# Designing a minibinder against a thioredoxin-like fold protein

The binder covers a mostly helical surface of the target, a thioredoxin-like fold domain-containing protein from the TACK group. This surface runs from the charged N-terminal helix, across hydrophobic and aromatic side chains, to the start of the C-terminal helix.

Target sequence: MDEETRRRLMELFKELKGPVRLYLFTTQGHCLYCNETETIVDEVSSLSELIEVVKCECEADSEEARRFGIERHPAIVVHGEKPYGIRYFGMPSGYEFGTLIEAILAVSTGESGLPQAVEERVRGVDKPAHIQVFVTPTCPYCPLMATAAHRFALVNQNITADVIEAVEFPELADRYRVMAVPKTIINDRVEFEGAIPEREFAELLIKAVGG

The starting minibinder has 66 residues and four helices: RKLTFRELYRRFRRFGAFFYFLFNGFESFESEEEMEDFIDFLAYVYDLTEEEYEEVKEFFKEFFGV

All structures and binding outcomes here are computed predictions, with no experimental measurement behind them. Each variant is built on the reference, meaning the best design so far, and compared with it. Substitutions are always in the binder, and target residues are labelled as such.

## The first loop and the central helices

With Arg13→Gln + Ala17→Ile + Phe26→Asn + Tyr46→Phe, computed binding goes down. Gln13, in the first loop, gives up a salt bridge to target Glu111, and Asn26 loses the contact with target Glu4. Ile17 gains target Leu144, while Phe46 keeps the tyrosine's partners. No single substitution can be blamed, and the starting design remains the reference.

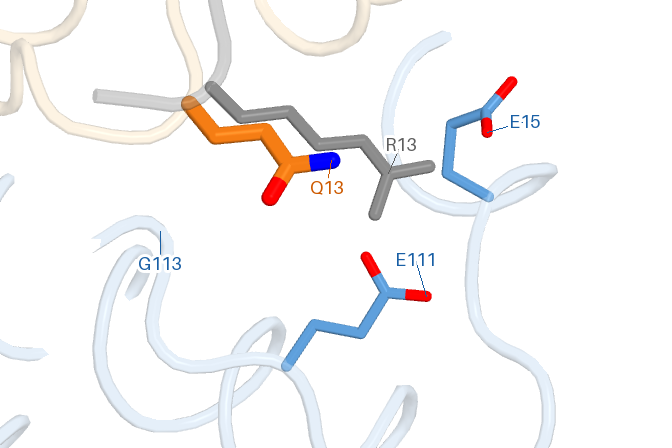
Arg13→Gln is shown with target Glu15, Glu111 and Gly113, with the old side chain gray, the new one orange and target residues blue. The close-ups each come from a single predicted structure, whose polar contacts are dashed; the text counts only contacts that most of the models share.

Arg13→Ser alone leaves predicted binding about the same and is not kept. Serine also drops the salt bridge to target Glu111, but the backbone hydrogen bond to target Arg151 survives. This suggests that the charge pair contributes little.

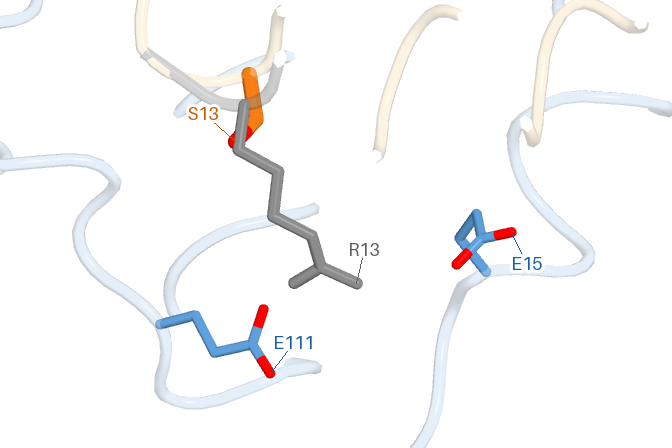
Arg13→Ser is shown with target Glu15 and Glu111.

Phe21→Lys, in helix 2, makes no appreciable difference to computed binding. The phenylalanine has no steady target contact and the lysine only grazes target Tyr95, so little seems to be at stake. The reference stands.

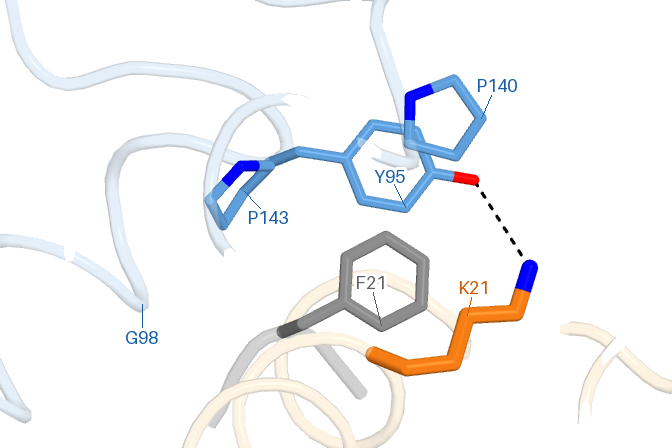
Phe21→Lys appears with target Tyr95, Gly98, Pro140 and Pro143.

Arg13→Ser + Tyr20→Ser + Phe38→Tyr + Phe41→Ala is predicted to strengthen binding and becomes the reference. Tyr20 in helix 2 has no steady partner, whereas Ser20 hydrogen-bonds to the backbone of target Tyr95 and sits against that residue and target Pro143. Binder Ala17 now reaches target Pro143 and Leu144. In helix 3, Tyr38 stays on target Pro140 and Tyr141, while Ala41 keeps target Tyr141 but releases Leu144 and Ala195. Smaller side chains may let the helices settle closer, though this variant cannot separate their contributions.

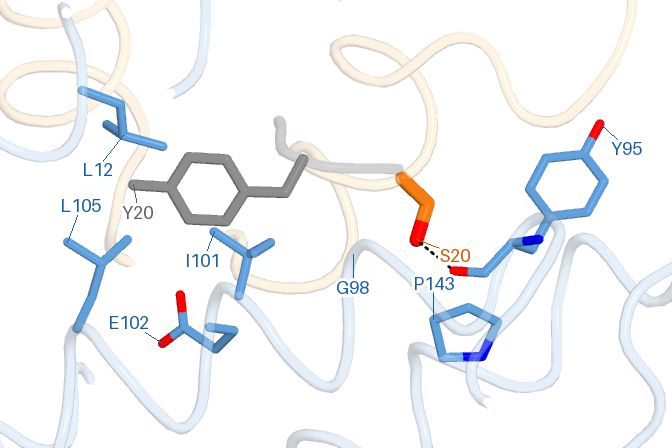
Tyr20→Ser is shown among target residues including Tyr95, Gly98 and Pro143.

Computed binding holds level with Phe26→Pro, which is not adopted. In the current reference, this loop phenylalanine lies against target Gly94, Tyr95, Pro137 and Thr138. Proline makes none of those contacts, so they appear dispensable.

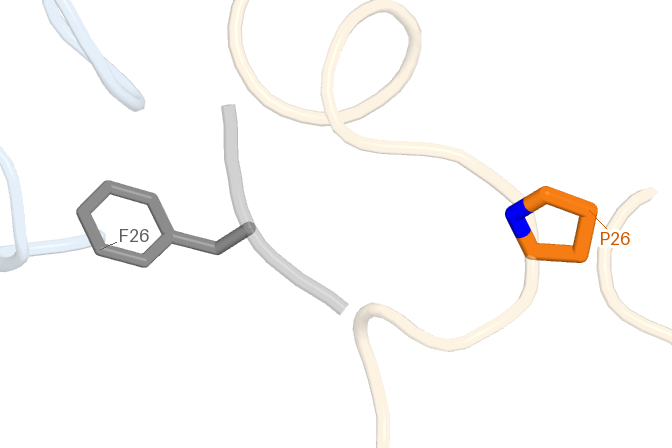
Phe26→Pro is shown with the old binder laid onto the new pose and no target residue near enough to draw.

Phe15→Met + Gly16→Tyr + Ser20→Asp + Asp47→Ser is predicted to weaken binding and is dropped. Asp20 loses the serine's hydrogen bond and packing, Ser47 loses a salt bridge to target Arg199, and the faint contacts of loop positions 15 and 16 dwindle. Aspartate normally cannot donate a side-chain hydrogen bond and is costly to bury, which may explain part of the decline.

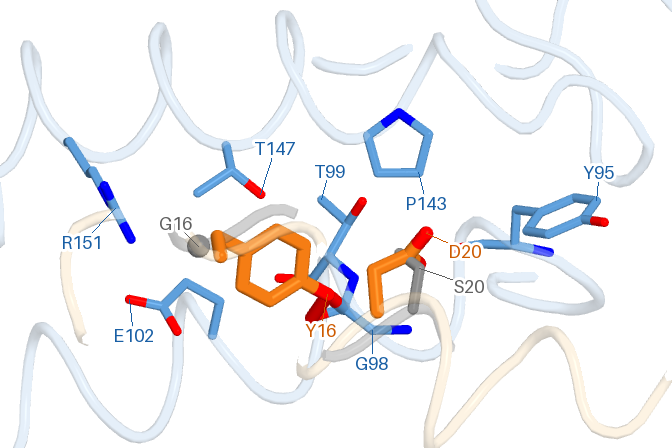
Ser20→Asp and Gly16→Tyr appear with target residues including Tyr95, Glu102, Pro143 and Arg151.

Phe19→Leu raises computed binding and is carried forward. This helix 2 position keeps target Leu12 and Glu102 and adds Ile101, while binder Phe23 trades target Arg8 for Thr5. The gain belongs to this one substitution, plausibly because a branched aliphatic side chain fits among the target's leucine and isoleucine better than a flat ring.

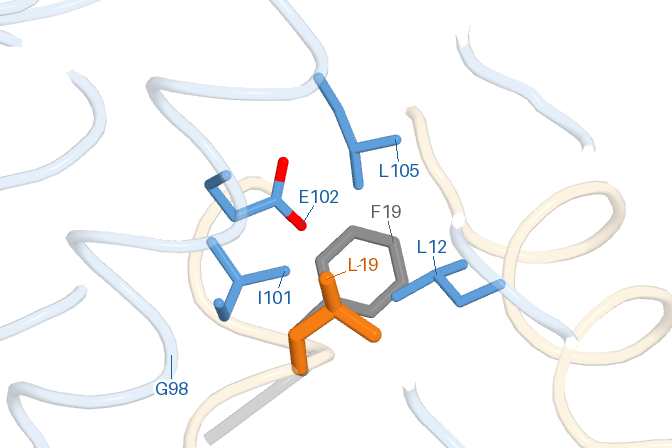
Phe19→Leu is shown with target Leu12, Gly98, Ile101, Glu102 and Leu105.

With Phe21→Leu + Asn24→Gln + Ser28→Val, computed binding goes up, giving a new reference. The old residues, in helix 2 and the following loop, have little or no target contact, while all the replacements meet target Tyr95. Binder Tyr38 also gains a hydrogen bond to the backbone of target Pro140. Enclosing the target's Tyr95 ring is a likely benefit, but the credit goes to the group.

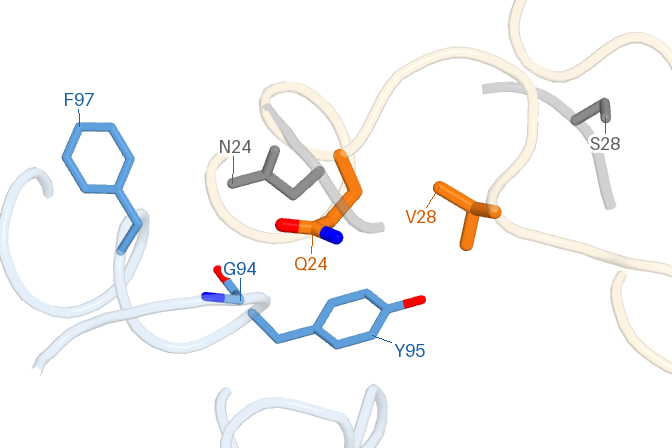
Asn24→Gln and Ser28→Val appear with target Gly94, Tyr95 and Phe97.

## Helix 1 and the flanks of the interface

Phe5→Asp + Arg6→His + Tyr9→His + Val45→His lowers computed binding and is set aside. Asp5 forms a salt bridge with target Arg8 and the histidines add hydrogen bonds, but binder positions 6 and 10 lose their salt bridges to target Glu15. In helix 3, His45 gives up the valine's contacts with target Met145 and Ala195. The new polar interactions may not repay those losses and the cost of shedding water.

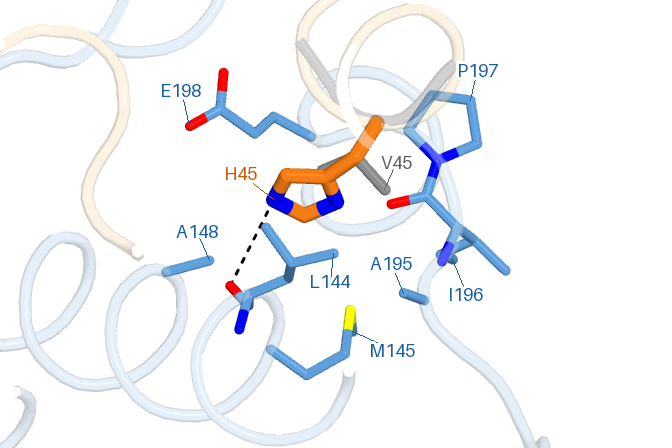
Val45→His is shown among target residues including Leu144, Met145, Ile196 and Glu198.

For Phe18→Ile + Phe26→Pro + Glu50→Asp + Phe59→Leu, the prediction is stronger binding, and all four enter the reference. Pro26 merely brushes target Arg8, and the other positions have no steady target contact before or after, so direct contacts do not explain the result. Binder Ser20 gains a hydrogen bond to the backbone of target Thr99, perhaps reflecting a shift in how the binder sits.

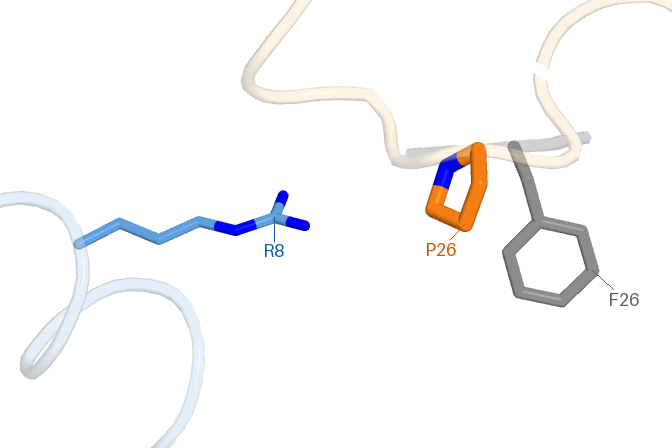
Phe26→Pro is shown beside target Arg8.

Computed binding falls with Phe5→His + Gln24→Arg + Tyr38→Phe, so the reference stays. His5 still meets target Arg8, and Phe38 still meets target Pro140 and Tyr141. Arg24, however, loses the glutamine's hydrogen bond to the backbone of target Gly94, and binder Phe23 loses target Ile101. Either loss could contribute.

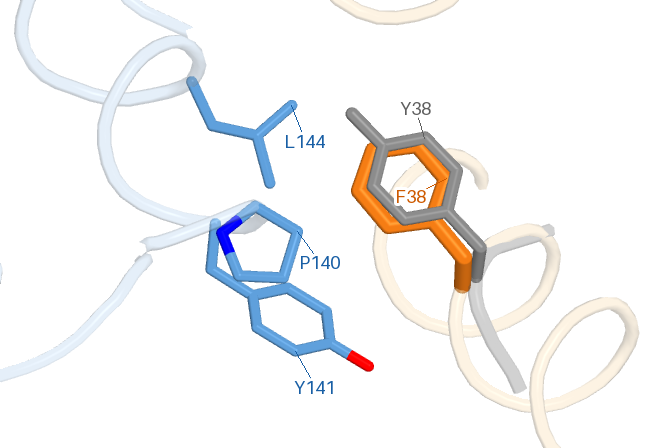
Tyr38→Phe appears with target Pro140, Tyr141 and Leu144.

Asp47→Arg leaves computed binding essentially unchanged and is not retained. This loop residue exchanges a salt bridge with target Arg199 for one with target Glu200, and also touches target Pro197. With opposite charges side by side, the target can apparently accommodate either sign.

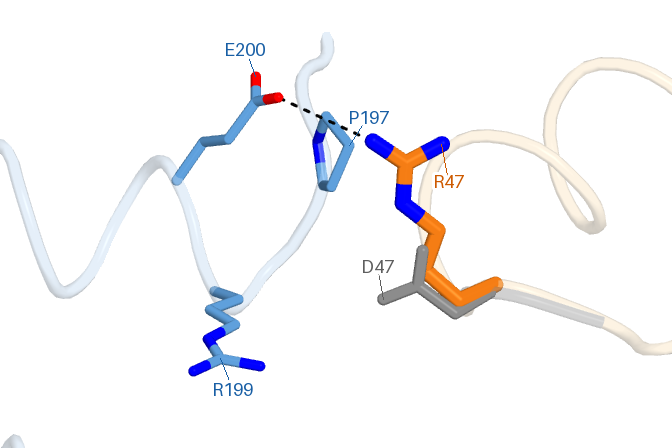
Asp47→Arg is shown with target Pro197, Arg199 and Glu200.

## The face of helix 2 and its neighbours

Phe5→Glu + Arg6→Glu + Ser20→Thr + Phe23→Trp is predicted to weaken binding greatly and is discarded. Glu5 pairs with target Arg8, but Glu6 loses the salt bridge to target Glu15 and sits near the like charge of target Glu11. Thr20 lacks the serine's hydrogen bonds despite having a hydroxyl, and Trp23 loses target Leu12 and Ile101. Charge repulsion and extra bulk in helix 2 may both contribute.

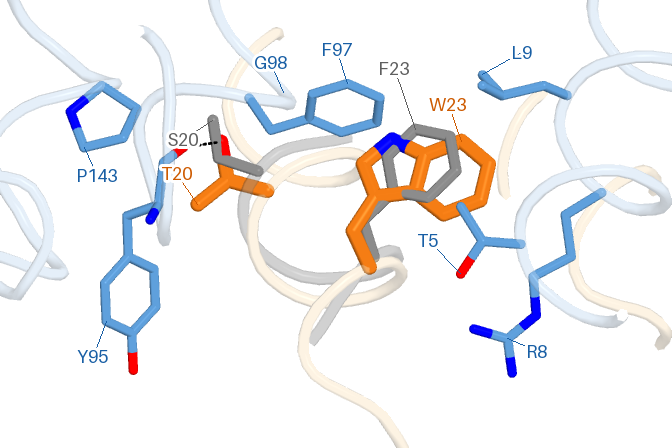
Phe23→Trp and Ser20→Thr appear with target residues including Leu9, Tyr95, Phe97 and Pro143.

With Phe5→Trp + Ser20→Gln + Phe23→Asp + Asp47→Ser, computed binding drops sharply, and nothing is kept. Phe23 nestles among target Thr5, Leu9, Leu12, Phe97 and Ile101, of which aspartate retains only Phe97. Gln20 loses the hydrogen bonds to the target backbone. Trp5 stays on target Arg8, and Ser47 swaps its salt bridge to target Arg199 for a hydrogen bond. A charge in the hydrophobic patch is a likely cost, though it is not tested alone.

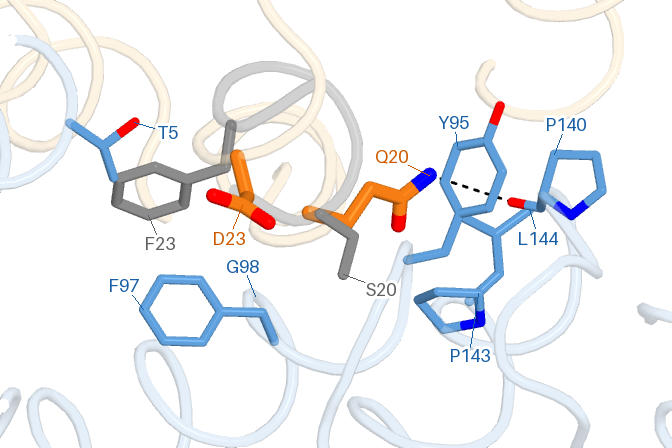
Phe23→Asp and Ser20→Gln are shown with target residues including Thr5, Tyr95, Phe97 and Pro143.

Ser20→Tyr, which restores the starting residue, sends computed binding down and is rejected. The ring touches target Tyr95, Pro143 and Leu144, but the hydrogen bonds to the backbone of target Tyr95 and Thr99 disappear. Binder Ser13 and Arg14 also lose their backbone hydrogen bonds to target Arg151. This variant isolates position 20 and suggests that bulk here disturbs the seating of the nearby loop.

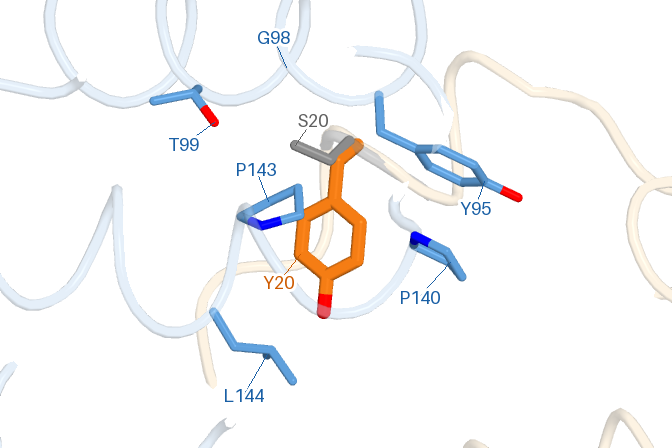
Ser20→Tyr appears with target residues including Tyr95, Thr99, Pro143 and Leu144.

Weaker binding is predicted for Phe5→Gln + Leu42→Ile + Tyr44→Leu, leaving the reference in place. Gln5 still meets target Arg8, Ile42 still skims target Leu144, and Leu44 still rests on target Pro197, so these contacts explain little. Aromatic faces may cover arginine and proline better, and binder Ser20 also loses its hydrogen bond to target Thr99.

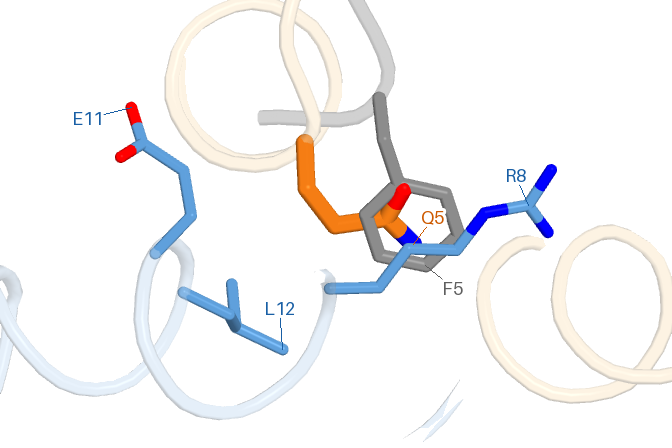
Phe5→Gln is shown with target Arg8, Glu11 and Leu12.

Phe15→Tyr + Ser20→Tyr + Tyr38→Phe brings a large fall in computed binding and is not adopted. Tyr20 loses the serine's hydrogen bonds and keeps only target Pro143, which binder Ala17 no longer reaches. Tyr15 loses a glancing contact with target Arg151, while Phe38 keeps its partners. The fall exceeds that for Ser20→Tyr alone, suggesting an added cost from one or both companion substitutions.

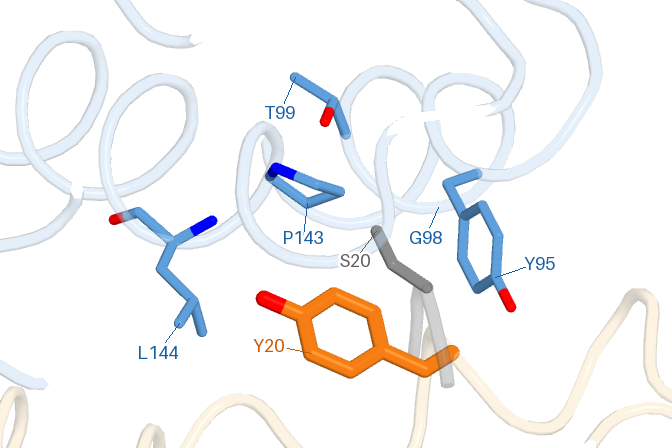
Ser20→Tyr is shown with target Tyr95, Gly98, Thr99, Pro143 and Leu144.

## The whole interface

The best design is the reference completed by Phe18→Ile + Phe26→Pro + Glu50→Asp + Phe59→Leu. It also carries Ser13, Leu19, Ser20, Leu21, Gln24, Val28, Tyr38 and Ala41 from earlier variants. Its predicted binding is far stronger than that of the starting design, and its interface is modelled with confidence.

Final sequence: RKLTFRELYRRFSRFGAILSLLFQGPEVFESEEEMEDYIDALAYVYDLTDEEYEEVKELFKEFFGV

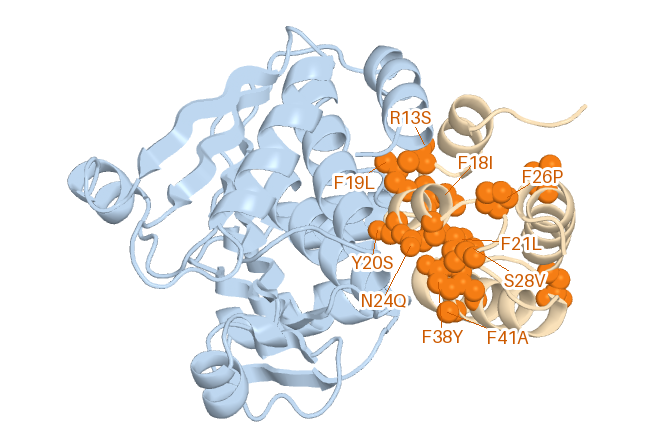
The final complex is shown with the target pale blue, the binder pale orange and side chains that differ from the start as orange spheres.

The predictions favor an interface centred on binder helix 2. Single substitutions support a small serine at 20, hydrogen-bonded to the target backbone, and leucine at 19, against target Leu12 and Ile101. Grouped substitutions support Phe23 in the hydrophobic patch, and Leu21, Gln24 and Val28 around target Tyr95.

On the flanks, with less certainty, they favor positive Arg6 and Arg10 facing target Glu15, aromatic residues at 5, 38 and 44, and a compact hydrophobic Val45 against target Leu144 and Met145. Position 13 can do without its charge, and 47 accepts either sign. The predictions argue against larger or charged residues at 20, tryptophan or aspartate at 23, and an acidic residue at 6 beside the target's glutamates.